# Mutating an antibody Fv against a Mov34/MPN/PAD-1 family protein

A tyrosine on a helix of the target lay at the centre of this site, with both antibody chains gathered around its ring. The target was a Mov34/MPN/PAD-1 family protein from Gammaproteobacteria, possibly a single domain of it. All structures and binding effects described here were computed, not measured.

The target sequence: IGKHILLTMNRIWISEELVDTIITEIVSYAPLETGGAFFGYQAENNDIVITHLISSGPKAKHKKFSFEPDQEYQLSQMEIIYYENEGRLSYLGDWHSHPVSSP

The starting Fv, numbered sequentially along each chain: VH: EVQLVESGGGLVQPGGSLRLSCAASEFTISSYAMSWVRQAPGKGLEWVSVILTSGNTYYADSVKGRFTISRDSSKNTLYLQMNSLRAEDTAVYYCARLKFPPRFEYWGQGTLVTVSS VL: DIQMTQPPSPLFASVGDRVTITCRASQSINNKLAWYQQKPGKAPKLLIYKASTLQSGVPSRFSGSGSETEFTLTISSLQPDDFATYYCQQYYGLPTTFGQGTKVEIK

A model of the two together, with the target as the first chain:
Amino acid sequence: IGKHILLTMNRIWISEELVDTIITEIVSYAPLETGGAFFGYQAENNDIVITHLISSGPKAKHKKFSFEPDQEYQLSQMEIIYYENEGRLSYLGDWHSHPVSSP
Amino acid sequence: EVQLVESGGGLVQPGGSLRLSCAASEFTISSYAMSWVRQAPGKGLEWVSVILTSGNTYYADSVKGRFTISRDSSKNTLYLQMNSLRAEDTAVYYCARLKFPPRFEYWGQGTLVTVSS
Amino acid sequence: DIQMTQPPSPLFASVGDRVTITCRASQSINNKLAWYQQKPGKAPKLLIYKASTLQSGVPSRFSGSGSETEFTLTISSLQPDDFATYYCQQYYGLPTTFGQGTKVEIK
């Protein structure tokens, strides 16, 4: 089971496995940018629980100072997760890396 | 302009079958989740089925096992195969293009299915 | 399933009236609510999504508000074209469900 990062308003829960996946992705693409999407739910106490990562996709464009995800792939994955989980999970946000400082 | 045109409705006996068609224009049908929504005469709207961009399909409990949603990308057409029809399936059937999360952005004119002995 | 409840039909109004239509969800649905307009013999038309966002091409006299379990559709000054049945839809969970509709009729 993952650990949480406590923030002032809400807590965000994410498993160590998912964090490791993000770190591995960042390292494997450096010095190029990469990214993905978070999927999960908001608990009754307003905590955010991230249960799934959606990868950048096979047609994503990874550049030193920009990142463009494969939007068709990501949409398809979001639909599948939503319907496979009876609508209880939803899109929570995106992440992307900046491995090289930009002006 | 997006257009959706349903056909294939009609009068059928209980236990019978019909196949509904929905011809799409001005967009590629496989690029969007597509759905069937029905409306019994004088009643409200009821979601029936969806086919996702992936091709995965989902059904309302009331039709599961009897109805099959499908699409043919070469004809840009959505289908609903309806088997083992019951009186309570009597409705106008609309096809609709979805926006994710599932709200119905564009609708066809509807086709009437009447199940009566 | 998430039940959506709208007030009994019909709702009688005159051209120029401010009309409000309510919709209650059986559980919190955040802001995942859409409103549709349907005229006799026609398909529904999407008016509002995310509780308060107007769909492109919808007149500004339509507005939506609310969150969680209580939602309203407001027509600020009813026009002749607005006599129709209005449905709310939740898209927070599956199956997606609709209210039974509120018909706005001429007084």

That tyrosine, target Tyr83, met heavy Val50, Leu52 and Tyr58, as well as light Leu94. Its helix also presented Tyr82, the hydrophobic Leu75, Met78 and Ile80, and the acidic Glu79 and Glu84. Just beyond, target Glu86 shared a backbone hydrogen bond with light Leu94.

1. We began with heavy p.Thr53Ser in CDR-H2. The threonine rested against target Glu79 and hydrogen-bonded to it through both backbone and side chain. The predicted effect was negative. Serine preserved the hydrogen bonds but lost the packing, which suggested that threonine's methyl group contributed something a hydroxyl alone could not.

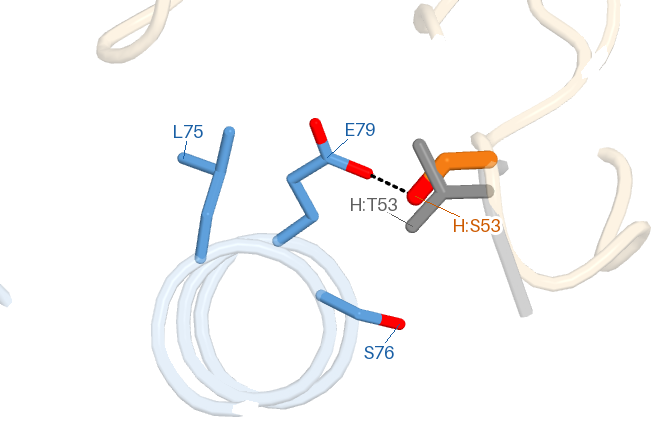
Heavy p.Thr53Ser is shown with the old side chain in gray, the new one in orange, and target Leu75, Ser76 and Glu79 in blue. The close-ups each come from a single predicted structure, whose polar contacts are dashed; the text follows the consensus of the predictions, so the two can differ.

2. Next came heavy p.Leu52Lys + p.Thr53Tyr. The leucine lay across target Glu79, Ile80 and Tyr83, beside the threonine that held Glu79. This pair was predicted to be severely damaging, and the complex could not be modelled reliably. A charge in a hydrophobic contact, or a bulky ring replacing a compact hydrogen-bonding residue, could each have been responsible.

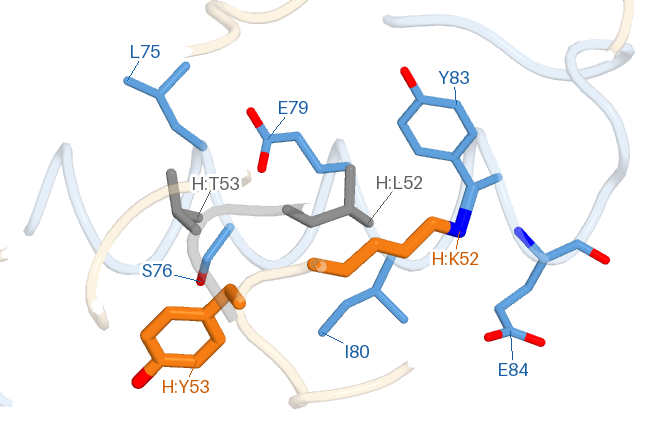
Heavy p.Leu52Lys + p.Thr53Tyr appears with target Leu75, Ser76, Glu79, Ile80, Tyr83 and Glu84.

3. Heavy p.Thr53Arg + light p.Tyr91Gly changed that same partner of Glu79, along with a CDR-L3 tyrosine whose backbone bonded to target Tyr82. The predicted effect was strongly negative, with no dependable binding geometry. Arginine may have been too long despite its complementary charge, or glycine may have loosened the light-chain loop.

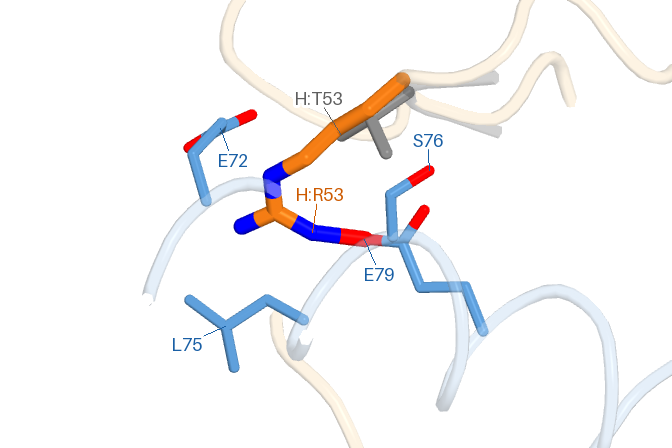
Heavy p.Thr53Arg is drawn beside target Glu72, Leu75, Ser76 and Glu79.

4. In CDR-H3, heavy p.Leu98Thr replaced a leucine that only grazed target Tyr83. The mutation was predicted to be advantageous and was carried forward. Threonine touched Tyr83 just as lightly, while heavy Tyr58 gained packing against target Glu84. A smaller side chain perhaps let the neighbouring loops settle, although its own contacts did not explain the gain.

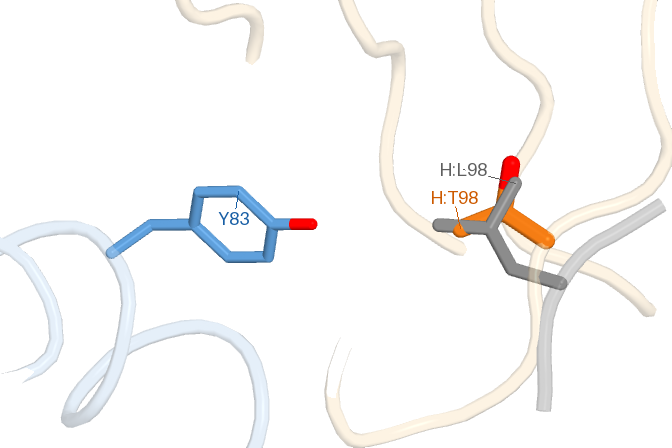
Heavy p.Leu98Thr is shown with target Tyr83.

5. Heavy p.Phe100Leu altered the CDR-H3 ring that spanned target Leu75, Met78, Glu79 and Tyr82. Against the best design so far, the predicted effect was large and negative. No trustworthy complex emerged. Leucine kept the hydrophobic character, so this patch probably also needed the reach and flat face of phenylalanine.

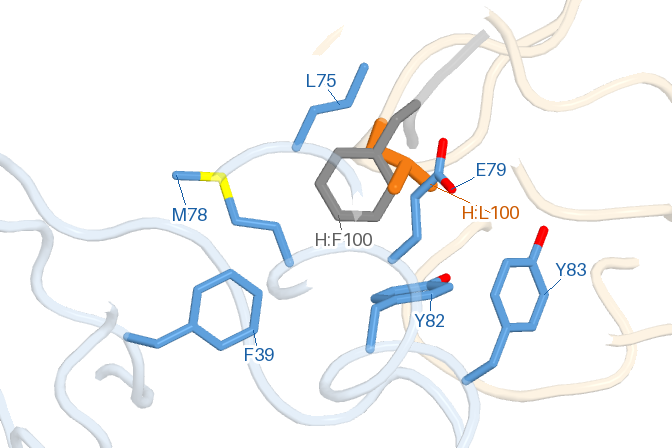
Heavy p.Phe100Leu appears among target Phe39, Leu75, Met78, Glu79, Tyr82 and Tyr83.

6. Further along that loop, heavy p.Pro102Phe replaced a proline that now nestled against target Tyr82 and Tyr83. It was predicted to be highly damaging, and the antibody's placement became uncertain. The larger ring may have found no room beside the tyrosines, and the loop may have missed proline's backbone constraint.

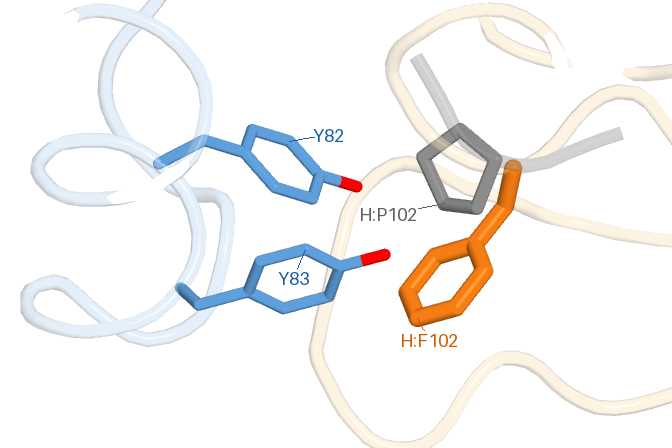
Heavy p.Pro102Phe is drawn with target Tyr82 and Tyr83.

7. Heavy p.Val50Tyr + p.Phe100Tyr changed the CDR-H2 valine touching target Tyr83 and the phenylalanine covering the patch around Met78. The predicted effect was sharply negative, leaving no credible arrangement to inspect. Crowding at position 50 and burial of a hydroxyl at position 100 were both plausible, but this step could not separate them.

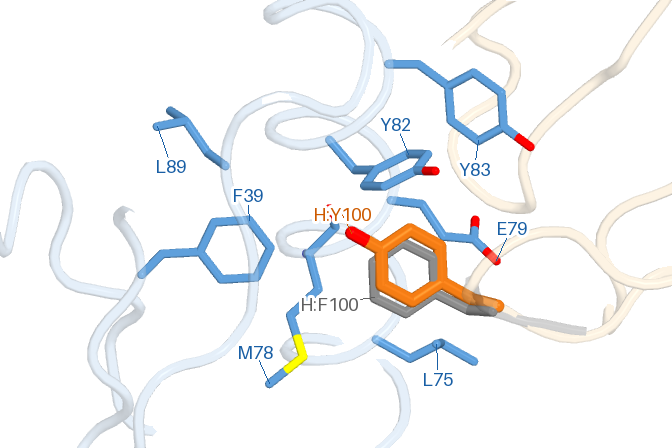
Heavy p.Phe100Tyr is laid onto the earlier design's pose, with target Phe39, Leu75, Met78, Glu79, Tyr82, Tyr83 and Leu89.

8. With heavy p.Ser54Asp, an acid replaced the small CDR-H2 residue resting on target Ile80. This was predicted to be very damaging, and the binding mode was left unresolved. A carboxylate was probably ill suited to a spot beside isoleucine, on a helix already carrying Glu79 and Glu84.

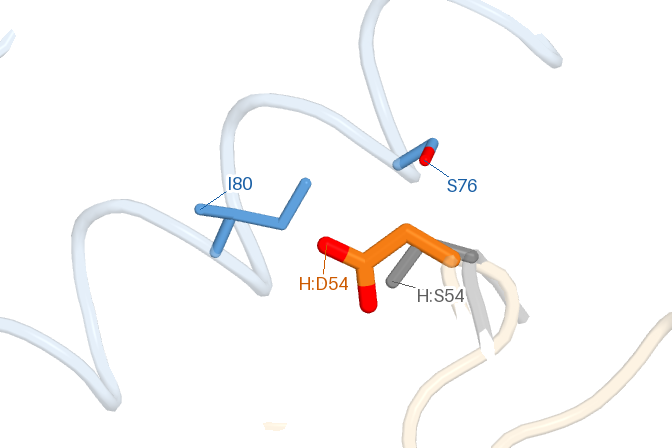
Heavy p.Ser54Asp is superimposed on the earlier design's pose, beside target Ser76 and Ile80.

9. Heavy p.Asn56Thr, also in CDR-H2, exchanged an asparagine that brushed target Ile80 and Glu84. Here the predicted effect was negative. Threonine made no lasting target contact, and heavy Tyr58 lost its hydrogen bond to Glu84. The branched side chain may have disturbed this edge of the loop, though the lost bond was not necessarily the cause.

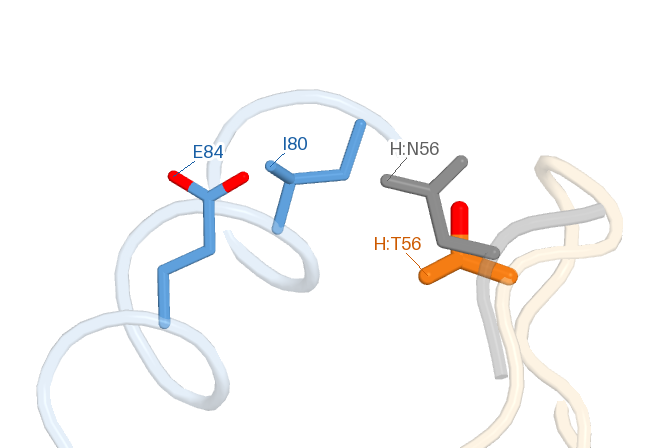
Heavy p.Asn56Thr appears with target Ile80 and Glu84.

10. Light p.Tyr92Gly removed a CDR-L3 ring from a position in faint contact with target Tyr82 and Gly87. The predicted effect was positive, and the glycine joined heavy Thr98 in the best design so far. It skimmed Tyr82, Gly87 and Arg88, while heavy Phe100 gained packing against target Phe39. Less bulk or more backbone freedom may have allowed the Fv to seat better.

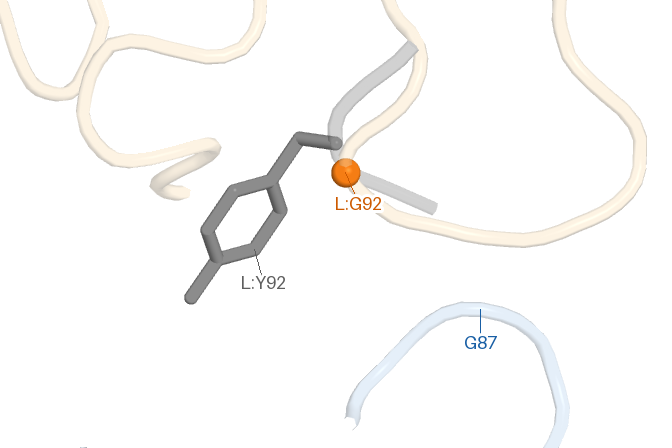
Light p.Tyr92Gly is shown near target Gly87.

11. Heavy p.Tyr58His changed the CDR-H2 tyrosine that leaned on target Tyr83 and Glu84 and hydrogen-bonded to the latter. It was predicted to be tolerated, with no clear gain, and was not kept. Histidine held only Tyr83, and heavy Pro102 lost its own packing on that ring. The Glu84 contacts therefore seemed dispensable.

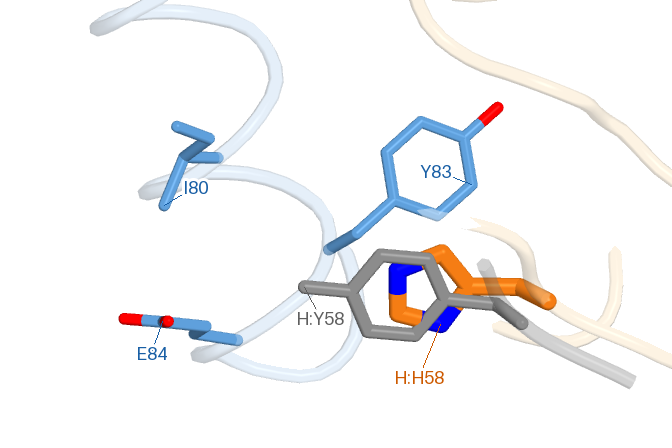
Heavy p.Tyr58His is drawn with target Ile80, Tyr83 and Glu84.

12. Heavy p.Ser54Ala returned to the serine against target Ile80. The predicted effect was neutral, so serine stayed. Alanine lightly touched target Ser76, Glu79 and Ile80, and heavy Asn56 now packed against Ile80. Set beside the aspartate result, this suggested that being small and uncharged mattered more than having a hydroxyl.

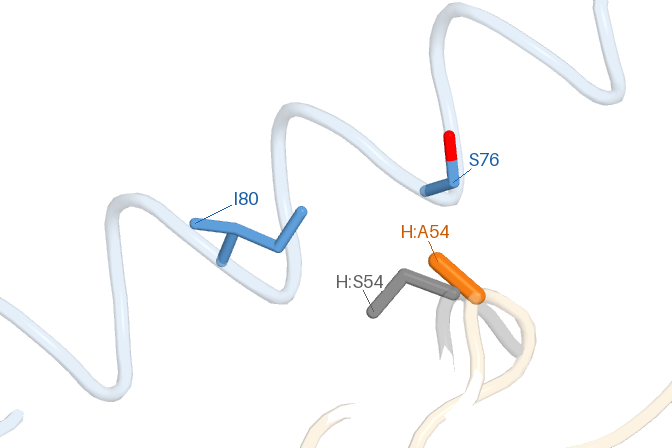
Heavy p.Ser54Ala appears beside target Ser76 and Ile80.

13. Heavy p.Tyr58His + light p.Thr96Leu changed the tyrosine on target Tyr83 and Glu84, together with a CDR-L3 threonine that had no persistent target contact. The combination was predicted to be advantageous, and both mutations were retained. His58 packed against Tyr83, Leu96 just reached Tyr82 and Tyr83, and light Leu94 gave up packing on target Tyr82 and Gly87. Since histidine alone had been neutral, the gain probably depended on leucine, by itself or with histidine, perhaps through a more hydrophobic setting for the target's rings.

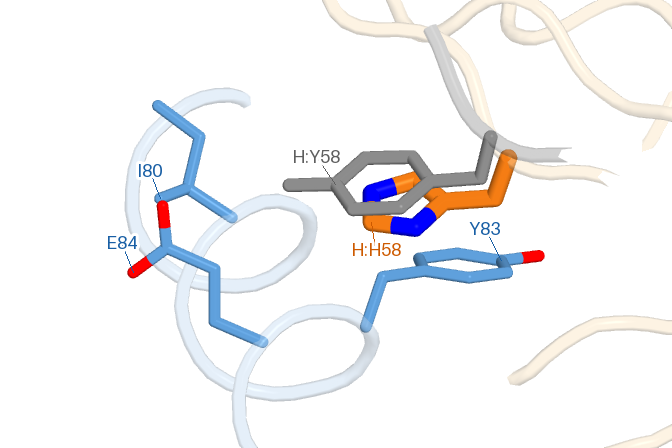
Heavy p.Tyr58His is shown alongside target Ile80, Tyr83 and Glu84.

14. Light p.Tyr91Leu replaced the residue whose main chain hydrogen-bonded to target Tyr82. Predicted binding was essentially unchanged, and tyrosine remained. Leucine made the same bond, as might be expected of a backbone interaction. A new hydrogen bond from light Lys32 to target Ser90 brought no evident net benefit.

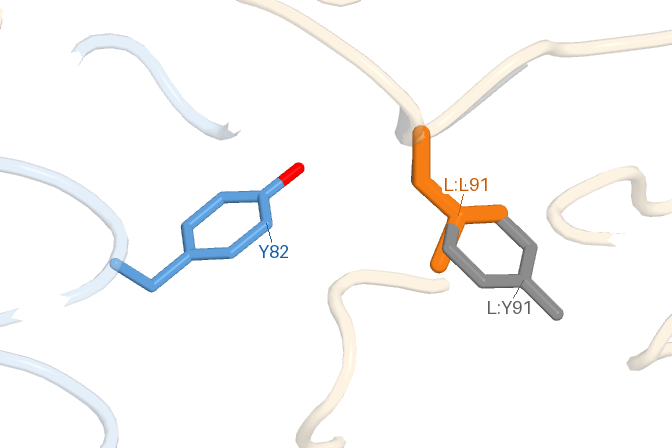
Light p.Tyr91Leu is drawn with target Tyr82.

15. Heavy p.Pro102Val put a residue of similar size in place of the proline against target Tyr82 and Tyr83. The mutation was predicted to be damaging. Valine kept only Tyr82, and new packing of heavy Pro101 on that ring apparently did not compensate. Together with the phenylalanine result, this pointed to proline's shape and rigidity as well as its compactness.

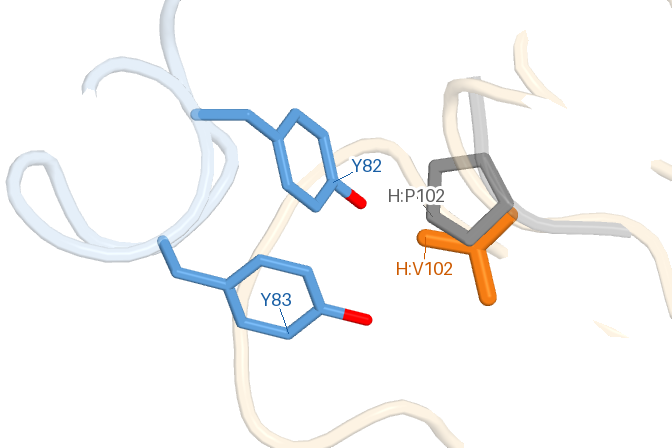
Heavy p.Pro102Val appears with target Tyr82 and Tyr83.

16. Light p.Tyr91Asn brought a small polar side chain to the position bonded to target Tyr82. It was predicted to be tolerated, roughly matching the best design so far without replacing it. The backbone hydrogen bond survived again. Aromatic, aliphatic and polar side chains all seemed able to support it.

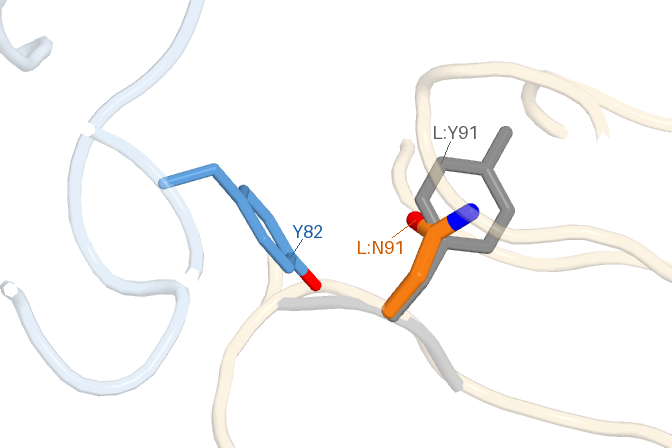
Light p.Tyr91Asn is shown beside target Tyr82.

17. Heavy p.Pro102Trp + light p.Tyr91Met changed both the proline on target Tyr82 and Tyr83 and the backbone partner of Tyr82. A strongly negative effect was predicted, and no convincing complex was obtained. Tryptophan was the likelier cause, given the earlier sensitivity of heavy position 102, but methionine was never tried alone.

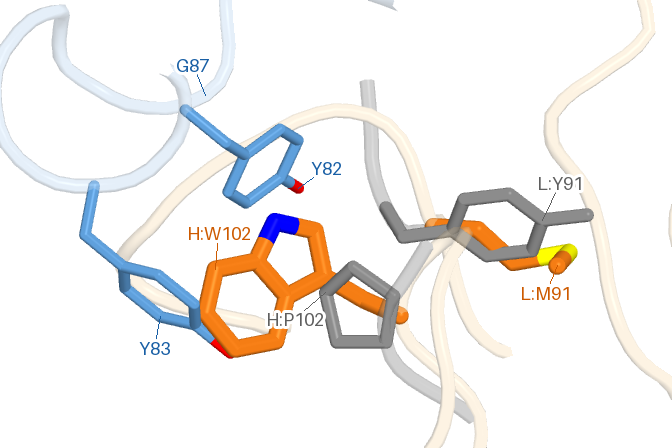
Heavy p.Pro102Trp + light p.Tyr91Met is laid onto the earlier design's pose, with target Tyr82, Tyr83 and Gly87.

The best design overall came from step 13 and carried heavy p.Tyr58His + p.Leu98Thr and light p.Tyr92Gly + p.Thr96Leu. Its predicted advantage over the start was large. Its interface was modelled with confidence and included a hydrogen bond from light Asn30, in CDR-L1, to target Gln42.

The final sequence: VH: EVQLVESGGGLVQPGGSLRLSCAASEFTISSYAMSWVRQAPGKGLEWVSVILTSGNTHYADSVKGRFTISRDSSKNTLYLQMNSLRAEDTAVYYCARTKFPPRFEYWGQGTLVTVSS VL: DIQMTQPPSPLFASVGDRVTITCRASQSINNKLAWYQQKPGKAPKLLIYKASTLQSGVPSRFSGSGSETEFTLTISSLQPDDFATYYCQQYGGLPLTFGQGTKVEIK

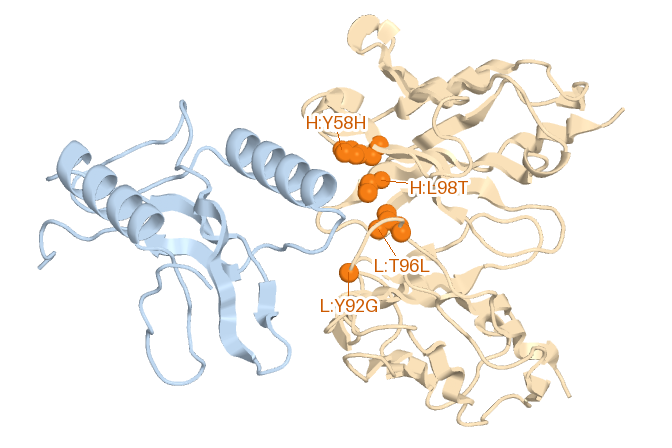
The whole final complex is shown with the target in pale blue, the binder in pale orange, and side chains that differ from the start as orange spheres.

So what did this target want from a binder? The predictions favored a close fit around its helix. Heavy Phe100 covered the patch formed by target Phe39, Leu75, Met78, Glu79 and Tyr82, while heavy Pro102 fitted against Tyr82 and Tyr83. Aliphatic side chains at heavy 50, heavy 52 and light 94 surrounded Tyr83, joined by a ring at heavy 58. Threonine was preferred at heavy 53 for bonding to and packing against Glu79, a small uncharged residue at heavy 54, and asparagine over threonine at heavy 56. Light 91 and 94 supplied backbone hydrogen bonds to target Tyr82 and Glu86, with considerable side-chain freedom at 91.

The predictions argued against replacing heavy Phe100 or Pro102, placing an acid beside target Ile80 and, less certainly because those mutations came in pairs, adding bulk or charge at heavy 50, 52 and 53. They favored preserving that core and adjusting positions that scarcely reached the target, with smaller residues at heavy 98 and light 92, and a leucine at light 96 in the company of heavy His58.